# Changing a nanobody against a DUF1801 protein

The target is a DUF1801 domain-containing protein from the Bacteroidota/Chlorobiota group.

Target sequence: MNYSKAVSDYINFAPSDQFEILETLRKLIHTNVKNVSEAIKWNMPVFSNPKNFCYLQSTKNHVTLGFYNPERINDSANLLEGTGKVMKHVKIKSKDEINTELFSKWLKIVSS

Starting nanobody (numbered sequentially; residues below are the nanobody's unless marked as the target's): QVQLQESGGGLVQAGGSLRLSCAASGTIVSTSDVGWYRQAPGKERELVAGINLAGGLRYADSVKGRFTISRDNAKNTVYLQMNSLKPEDTAVYYCAVLRFFSGEESGYYLYWGQGTQVTVSS

Co-folded model of the target and the binder:
């Protein structure tokens, strides 16, 4: 896995309850997408292959898993949030909220 | 030029308390990730406590409930209150400030203090 030091340091400084969420999501991203590059952009972890396809953000109350070009996702359950045209996201407050199967599917779609 | 000046280390008996201070210049503590790391002999440097940019608090499991990180924005200073100290807390403690480049470009700066020795005798 091509873990960058900058993203590792970002995650290390995250609140204790968010550290596990961020580590789990980072691993999920690298597991489901080949040749992932990661960097800090706009003060948050951004993942690319070679275009940006998702990001992670530590916020005060939750972790954000965001997706670039979300129009490719068939979100029938209407789980994605955001009013922007180029990005939508989900908010994750605990490790139990990580829908591994669904998020793996979405990650593969936005990175292809 | 970023400079981090640590103080407050020393020798203390088990069960005692110390307060570490880190005065920063050349960077703004309130708009950075800030924290304390420690390195015991023969071990890797580990994060002890941190405050991230969103204001969230991080503590290592081994110090949770005993140590408190705080900052004083007017003094541009980060603190670590260490209570109920144990011999296994013996280490060099380092102040750390982490800043990321703004915008699209990848990059960051991780700044370290010179370290202050904390020795806890039984």
């Amino acid at each position: 896995m091509n873990y960058s030091k900058a993203v590792s340091d970002y995650i290390n400084f995250a609140p204790s309850d968010q550290f596990e969420i961020l580590e789990t999501l980072r691993k999920l991203i690298h597991t489901n997408v080949k040749n992932v590059s990661e960097a800090i952009k706009w003060n948050m972890p951004v993942f690319s292959n070679p275009k940006n396809f998702c990001y992670l953000q530590s916020t005060k109350n939750h972790v954000t898993l965001g997706f670039y070009n979300p129009e490719r996702i068939n979100d029938s359950a209407n789980l994605l949030e955001g009013t922007g045209k180029v990005m939508k996201h989900v908010k994750i407050k605990s490790k139990d909220e990580i829908n591994t199967e669904l998020f793996s599917k979405w990650l593969k779609i936005v990175s292809s | 030029q970023v400079q981090l000046q640590e103080s407050g280390g020393g020798l203390v008996q088990a069960g005692g308390s110390l307060r570490l201070s880190c005065a920063a210049s050349g960077t703004i503590v309130s708009t950075s990730d800030v924290g304390w790391y420690r390195q015991a002999p023969g071990k890797e440097r580990e994060l002890v406590a941190g405050i991230n940019l969103a204001g969230g608090l991080r503590y290592a499991d081994s110090v949770k409930g005993r140590f408190t990180i705080s900052r004083d924005n007017a003094k541009n200073t980060v603190y670590l209150q260490m209570n109920s100290l144990k011999p296994e807390d013996t280490a060099v403690y380092y102040c750390a400030v982490l800043r990321f480049f703004s915008g699209e470009e990848s990059g960051y700066y991780l700044y370290w203090g010179q370290g202050t020795q904390v020795t806890v005798s039984s």

All structures and outcomes here come from computational prediction, and none is measured in an experiment.

## Trial 1

The starting nanobody is the first reference. In its CDR3 loop, L98 rests against target D9 and F13, while G103 shares a backbone hydrogen bond with target W42. What do L98->M and G103->I do?

Result: The pair is predicted to weaken binding greatly, and the variant has no reliable placement on the target. Branched isoleucine may deny the loop a shape that glycine allows, or methionine may fit less well beside target F13. Neither change is kept.

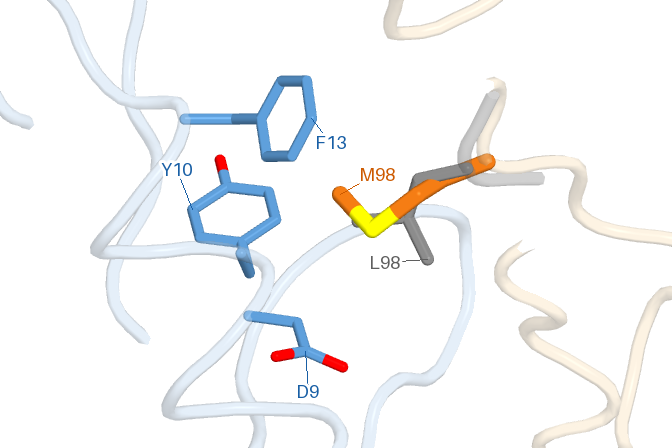
L98->M is shown with the old side chain in gray, the new one in orange, and target D9, Y10 and F13 in blue. These views use one predicted model apiece and draw its polar contacts as dashes; the text goes by what most predictions agree on, which may be fewer bonds.

## Trial 2

In CDR2, N52 touches target F13 and hydrogen-bonds to target S58. R58 bonds to the backbone of target N12 and lies against target A14 and F19. How do N52->S and R58->K fare?

Result: Predicted binding is far weaker, with no trustworthy bound structure, so the reference stands. Both changes look conservative, but serine has less reach than asparagine, and lysine lacks arginine's flat, hydrogen-bonding guanidinium group. Either difference could matter.

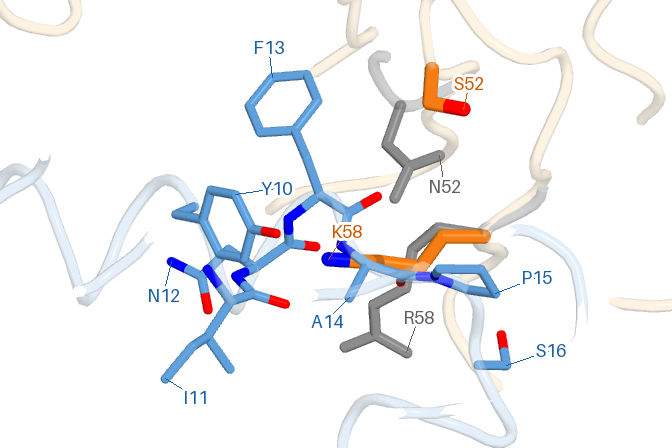
N52->S and R58->K are overlaid on the reference pose, beside target Y10 through S16.

## Trial 3

V34 in CDR1 only grazes target F13, and E104 in CDR3 leans on target W42. What follows from the larger aromatics of V34->Y and E104->W?

Result: Together they are predicted to weaken binding sharply, and both are dropped. The new contacts cannot be assigned with confidence. Position 34 usually points into a nanobody's core, so tyrosine might disturb the fold, although a cost from tryptophan cannot be excluded.

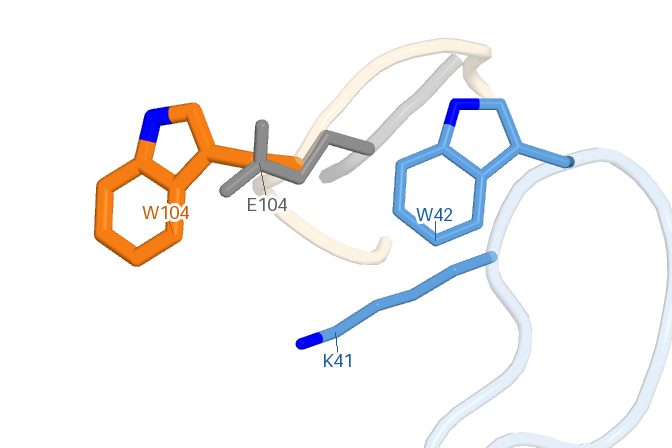
E104->W appears beside target K41 and W42.

## Trial 4

Framework residue G35 makes marginal contact with target F13, while E104 sits against target W42. What happens with G35->S and E104->T?

Result: A large weakening of binding is predicted, leaving the reference as it is. No dependable complex emerges. Even a small side chain at 35 might crowd the space near target F13, or branched threonine might alter the CDR3 backbone.

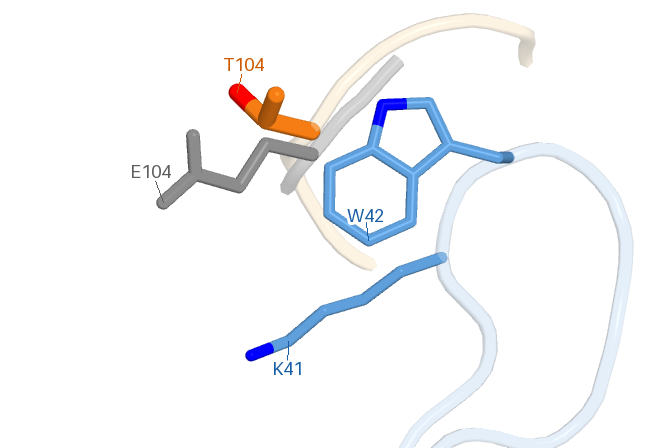
Target K41 and W42 are drawn with E104->T.

## Trial 5

Within CDR3, F101 brushes target N43, and L110 lightly touches target K5 and D9. What is the effect of F101->P with L110->F?

Result: This pair is predicted to strengthen binding and becomes the reference. P101 fits against target I40 and forms a backbone hydrogen bond with target N43, while F110 meets target D9. Proline's ring restricts the backbone, which may hold the loop in a suitable shape while offering a compact nonpolar surface to the target's isoleucine. The share owed to each change is unknown.

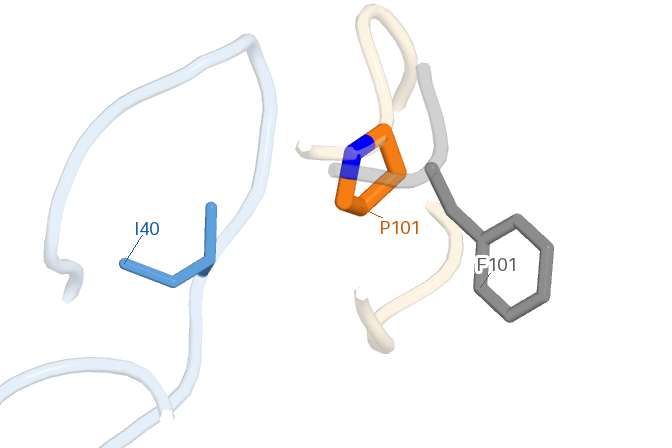
F101->P is shown next to target I40.

## Trial 6

P101 now contacts target I40 and the backbone of target N43. Farther along CDR3, Y108 covers target K5 and A6 and hydrogen-bonds to target D9. How does the nanobody respond to P101->M and Y108->W?

Result: Binding is predicted to weaken severely, and the variant, which cannot be placed reliably, is set aside. Methionine removes proline's backbone restraint, while tryptophan adds bulk and lacks tyrosine's hydroxyl. Either could unsettle the loop.

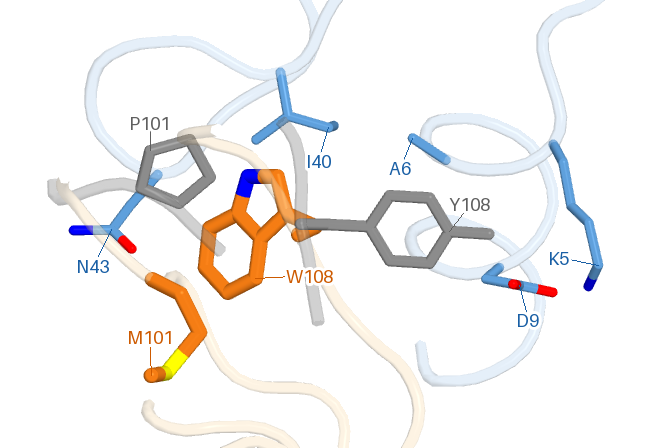
P101->M and Y108->W are superimposed on the reference pose with target K5, A6, D9, I40 and N43.

## Trial 7

In CDR3, F100 nestles against target Y10 and I40, whereas S102 only skims target W42 and N43. What comes of F100->D and S102->M?

Result: The changes are predicted to weaken binding greatly and are discarded. No convincing bound arrangement is found. Aspartate would put a charge where a ring meets largely nonpolar side chains, a plausible cost, though methionine may also contribute.

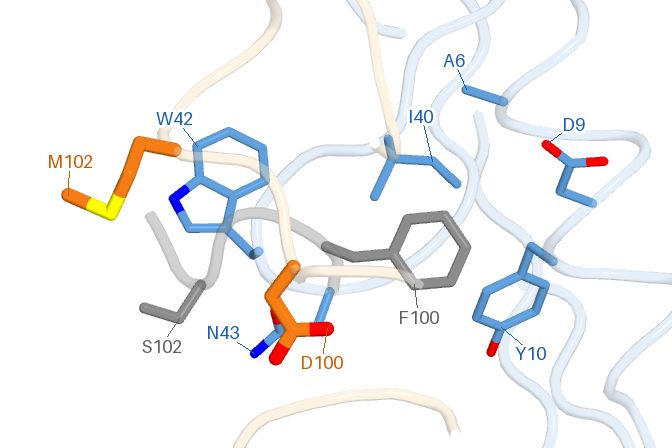
F100->D and S102->M appear among target A6, D9, Y10, I40, W42 and N43.

## Trial 8

R58 reaches the backbone of target N12 and touches target A14 and F19, and E104 contacts target W42. What if the changes are R58->Y and E104->D?

Result: Modelled binding is much weaker and the binding geometry uncertain, so neither is retained. A rigid, neutral tyrosine may be unable to reproduce arginine's reach and hydrogen bonding. The shorter aspartate might also offer less surface to target W42.

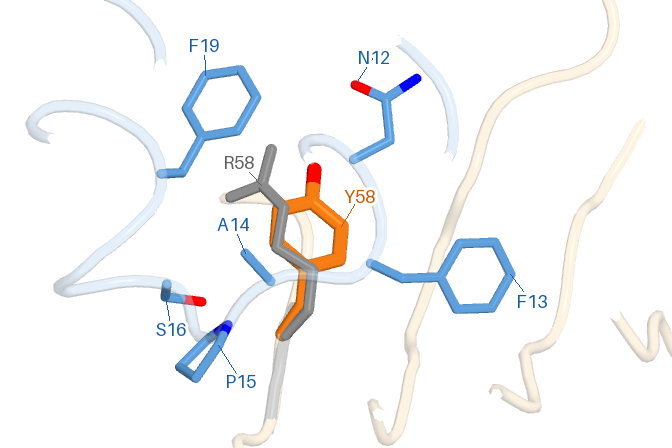
R58->Y is laid over the reference pose near target N12 through S16 and F19.

## Trial 9

Y59 in CDR2 hydrogen-bonds through its backbone to target S16. What does removing its side chain with Y59->G do?

Result: Predicted binding is about the same, and the reference keeps tyrosine. G59 makes the same bond to target S16. Because this contact uses the main chain, the ring appears to add little to the interface.

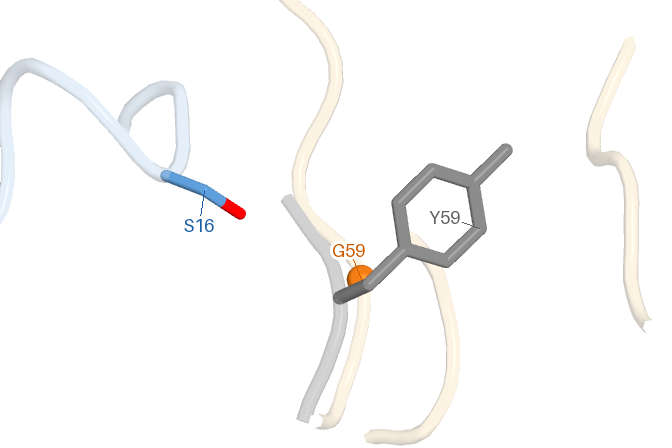
Y59->G is shown with target S16.

## Trial 10

R58 engages target N12, A14 and F19, while P101 engages target I40 and N43. How do R58->Q and P101->E compare with the reference?

Result: They are predicted to weaken binding by a wide margin and are not carried forward. Without a credible complex, the reasons are tentative. Glutamine gives up arginine's length and charge, and glutamate puts a flexible, charged side chain where proline meets nonpolar target I40.

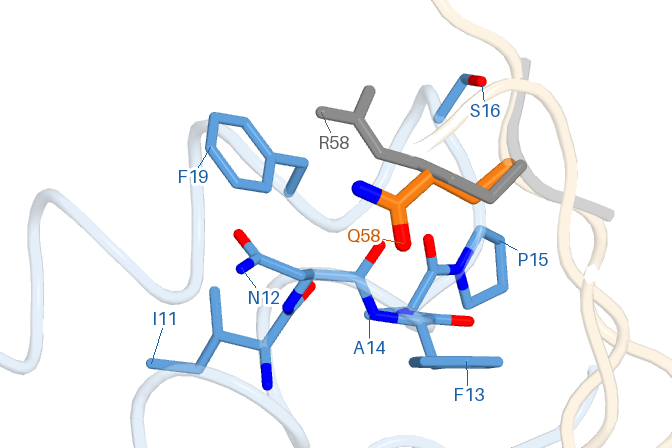
R58->Q is placed on the reference pose beside target I11 through S16 and F19.

## Trial 11

E104 lies against the indole-bearing target residue W42. What happens when E104->Y is the only change?

Result: Binding is predicted to be essentially unchanged, so the reference stays. Y104 still touches target W42, while framework L47 loses contact with target N12. The negative charge at 104 seems dispensable, and an aromatic ring brings no evident advantage.

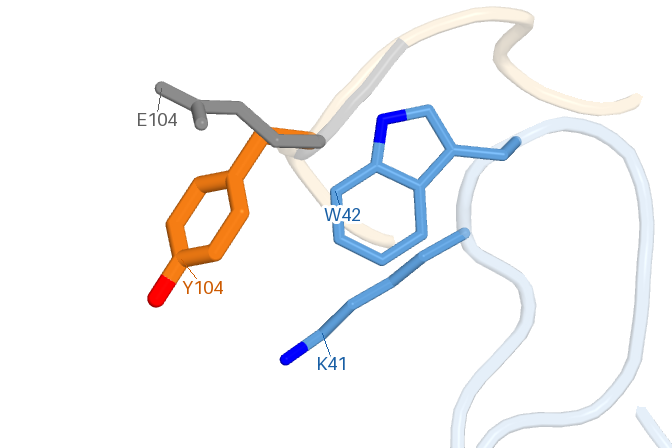
E104->Y is drawn alongside target K41 and W42.

## Trial 12

P101 sits on target I40 and bonds to the backbone of target N43. What does P101->Y do by itself?

Result: This single change is predicted to weaken binding greatly, and proline remains. Y101 makes no consistent target contact. G103 loses its backbone bond to target W42, F100 leaves target Y10, and L47 leaves target N12. New contacts, from Y108 to target Y10 and I40 and from F110 to target F13, do not compensate. Such scattered shifts suggest that proline organizes the loop around it.

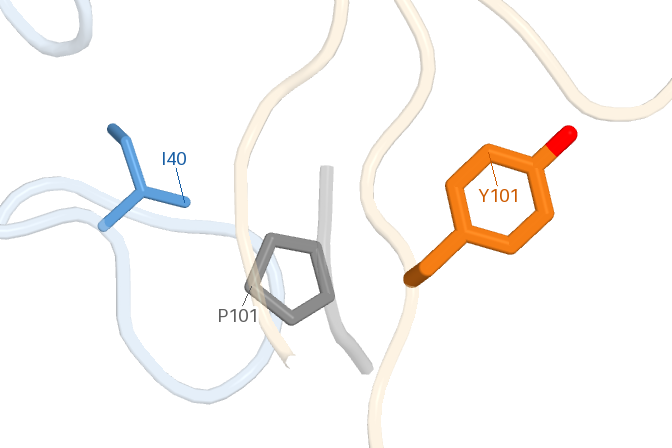
P101->Y appears with target I40.

## Trial 13

V29 in CDR1 has no persistent contact with the target, and E104 rests on target W42. Where do V29->I and E104->P lead?

Result: The combination is predicted to strengthen binding, and both changes enter the reference. I29 still has no lasting target contact and P104 still touches target W42, so the contacts do not explain the gain. Proline may stiffen CDR3, and its ring often stacks well on tryptophan, but an indirect benefit from I29 is also possible.

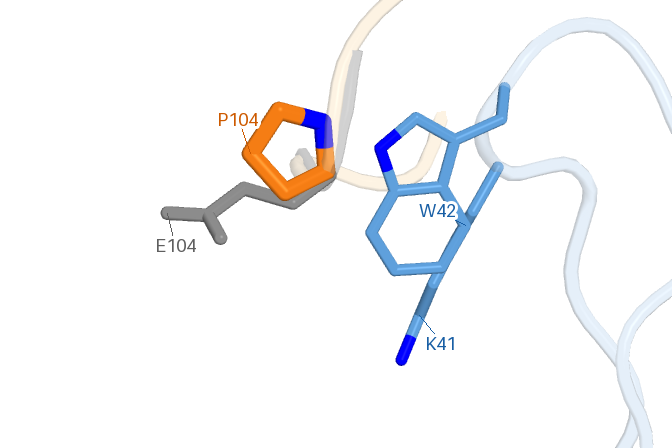
E104->P is shown near target K41 and W42.

## Trial 14

D33 in CDR1 lies against target F13. What is the effect of D33->M?

Result: Binding is predicted to strengthen greatly, making this variant the reference. M33 touches both Y10 and F13 on the target helix. R58 also gains contact with target F13, and F100 with target A6. A flexible, nonpolar methionine probably suits these aromatic rings better than aspartate, whose charge is costly to remove from water.

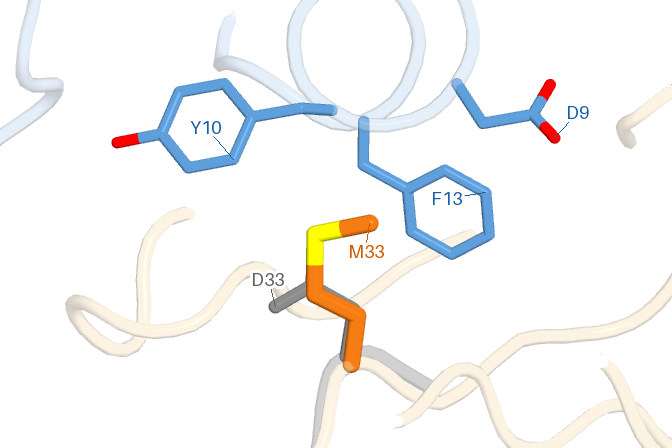
D33->M is drawn with target D9, Y10 and F13.

## Trial 15

L53 in CDR2 contacts target N43. How does L53->P fare?

Result: It is predicted to weaken binding sharply and is not kept. P53 holds no regular target contact, N52 loses both target F13 and its hydrogen bond to target S58, and A54 parts from target T59. L57 gains a backbone bond to target S16, and F100 reaches target N43. With neighbors on both sides affected, proline probably forces an unsuitable shape on this loop.

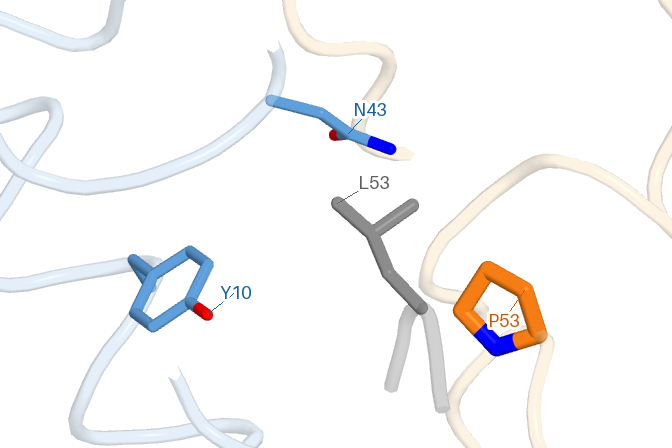
L53->P appears beside target Y10 and N43.

## Trial 16

G35 scarcely reaches target F13, and S102 has only glancing contact with target W42 and N43. What do G35->M and S102->D bring?

Result: Predicted binding weakens greatly, so the reference holds. M35 does meet target F13, as does F110, and D102 touches and hydrogen-bonds to target N43. However, N52 loses target F13, R58 loses target F19, and P101 loses target I40. The new side chains may make their contacts by displacing more valuable ones.

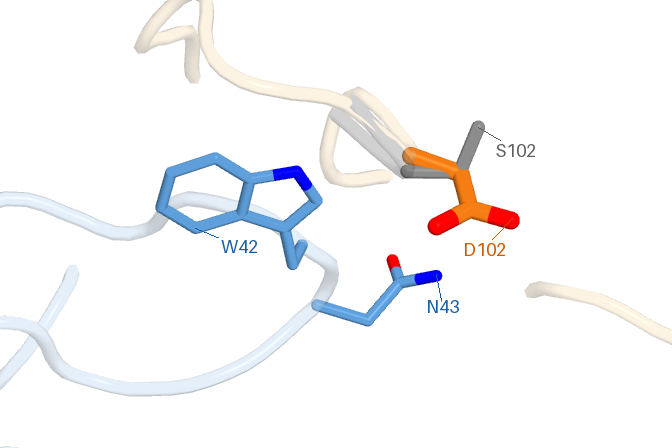
S102->D is shown with target W42 and N43.

## Trial 17

M33 spans target Y10 and F13. Y108 lies along target K5, A6 and D9, hydrogen-bonding to the last. What follows from M33->W and Y108->V?

Result: Much weaker binding is predicted, with no well-defined placement, and both changes are dropped. Tryptophan may be too bulky for methionine's space, while valine has neither the reach nor the hydroxyl of tyrosine. Their effects cannot be separated.

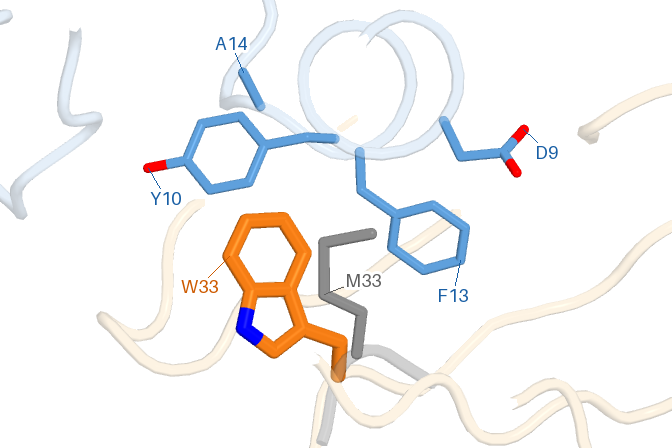
M33->W is drawn among target D9, Y10, F13 and A14.

## Trial 18

M33 contacts target Y10 and F13, while F110 now only grazes target K5 and D9. What happens with M33->Y and F110->D?

Result: The pair is predicted to weaken binding greatly and is not adopted. Y33 keeps methionine's partners. D110 forms a salt bridge with target K5 but also approaches the negative charge of target D9. Y108 loses target K5 and S106 loses target K41, while F100 gains target D9. Repulsion and lost packing may outweigh the salt bridge, and the rigid tyrosine could add a cost.

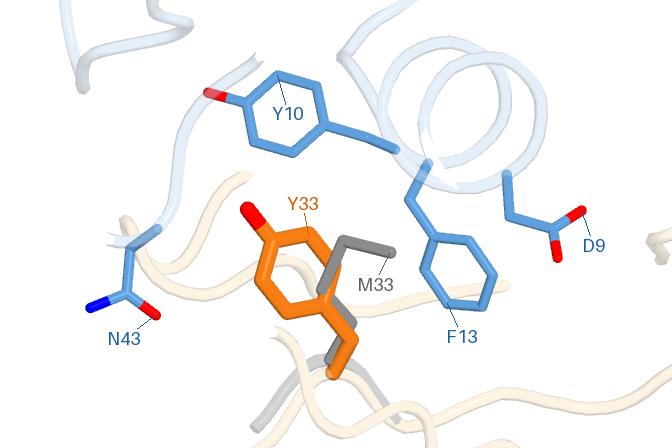
M33->Y appears with target D9, Y10, F13 and N43.

## What does this target want from a binder?

The best design is the reference from trial 14, carrying V29->I, D33->M, F101->P, E104->P and L110->F. It is predicted to bind far more strongly than the starting nanobody, with a confidently modelled interface.

Final sequence: QVQLQESGGGLVQAGGSLRLSCAASGTIISTSMVGWYRQAPGKERELVAGINLAGGLRYADSVKGRFTISRDNAKNTVYLQMNSLKPEDTAVYYCAVLRFPSGPESGYYFYWGQGTQVTVSS

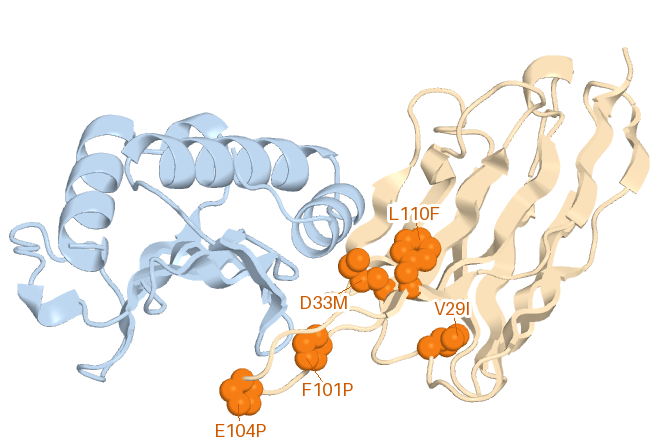
The whole final complex shows the target in pale blue and the nanobody in pale orange, with side chains that differ from the start as orange spheres.

The predictions favor a largely nonpolar surface around the target helix bearing Y10 and F13. Nanobody M33, Y37, L47, N52, R58 and L98 surround target F13, and aromatic F100 bridges target A6, Y10 and I40. Methionine in place of aspartate at 33 is the clearest individual gain.

Along target I40 to N43, they favor a restrained CDR3 that makes backbone hydrogen bonds through P101 and G103. Proline at 101 is supported by a single change, whereas the gain with proline at 104 is shared with I29.

They also favor keeping side chains that both pack and hydrogen-bond: N52 to target S58, R58 to the backbone of target N12 and A14, and Y108 to target D9. The evidence for these comes from paired changes. The ring at 59 and the charge at 104 appear optional.

The predictions argue against proline at 53 and tyrosine at 101. With less certainty, they discourage added bulk at 34 or 35, large aromatics at 33, and negative charge at 100 or 110. A new contact appears to be worth little here if it displaces the packing already in place.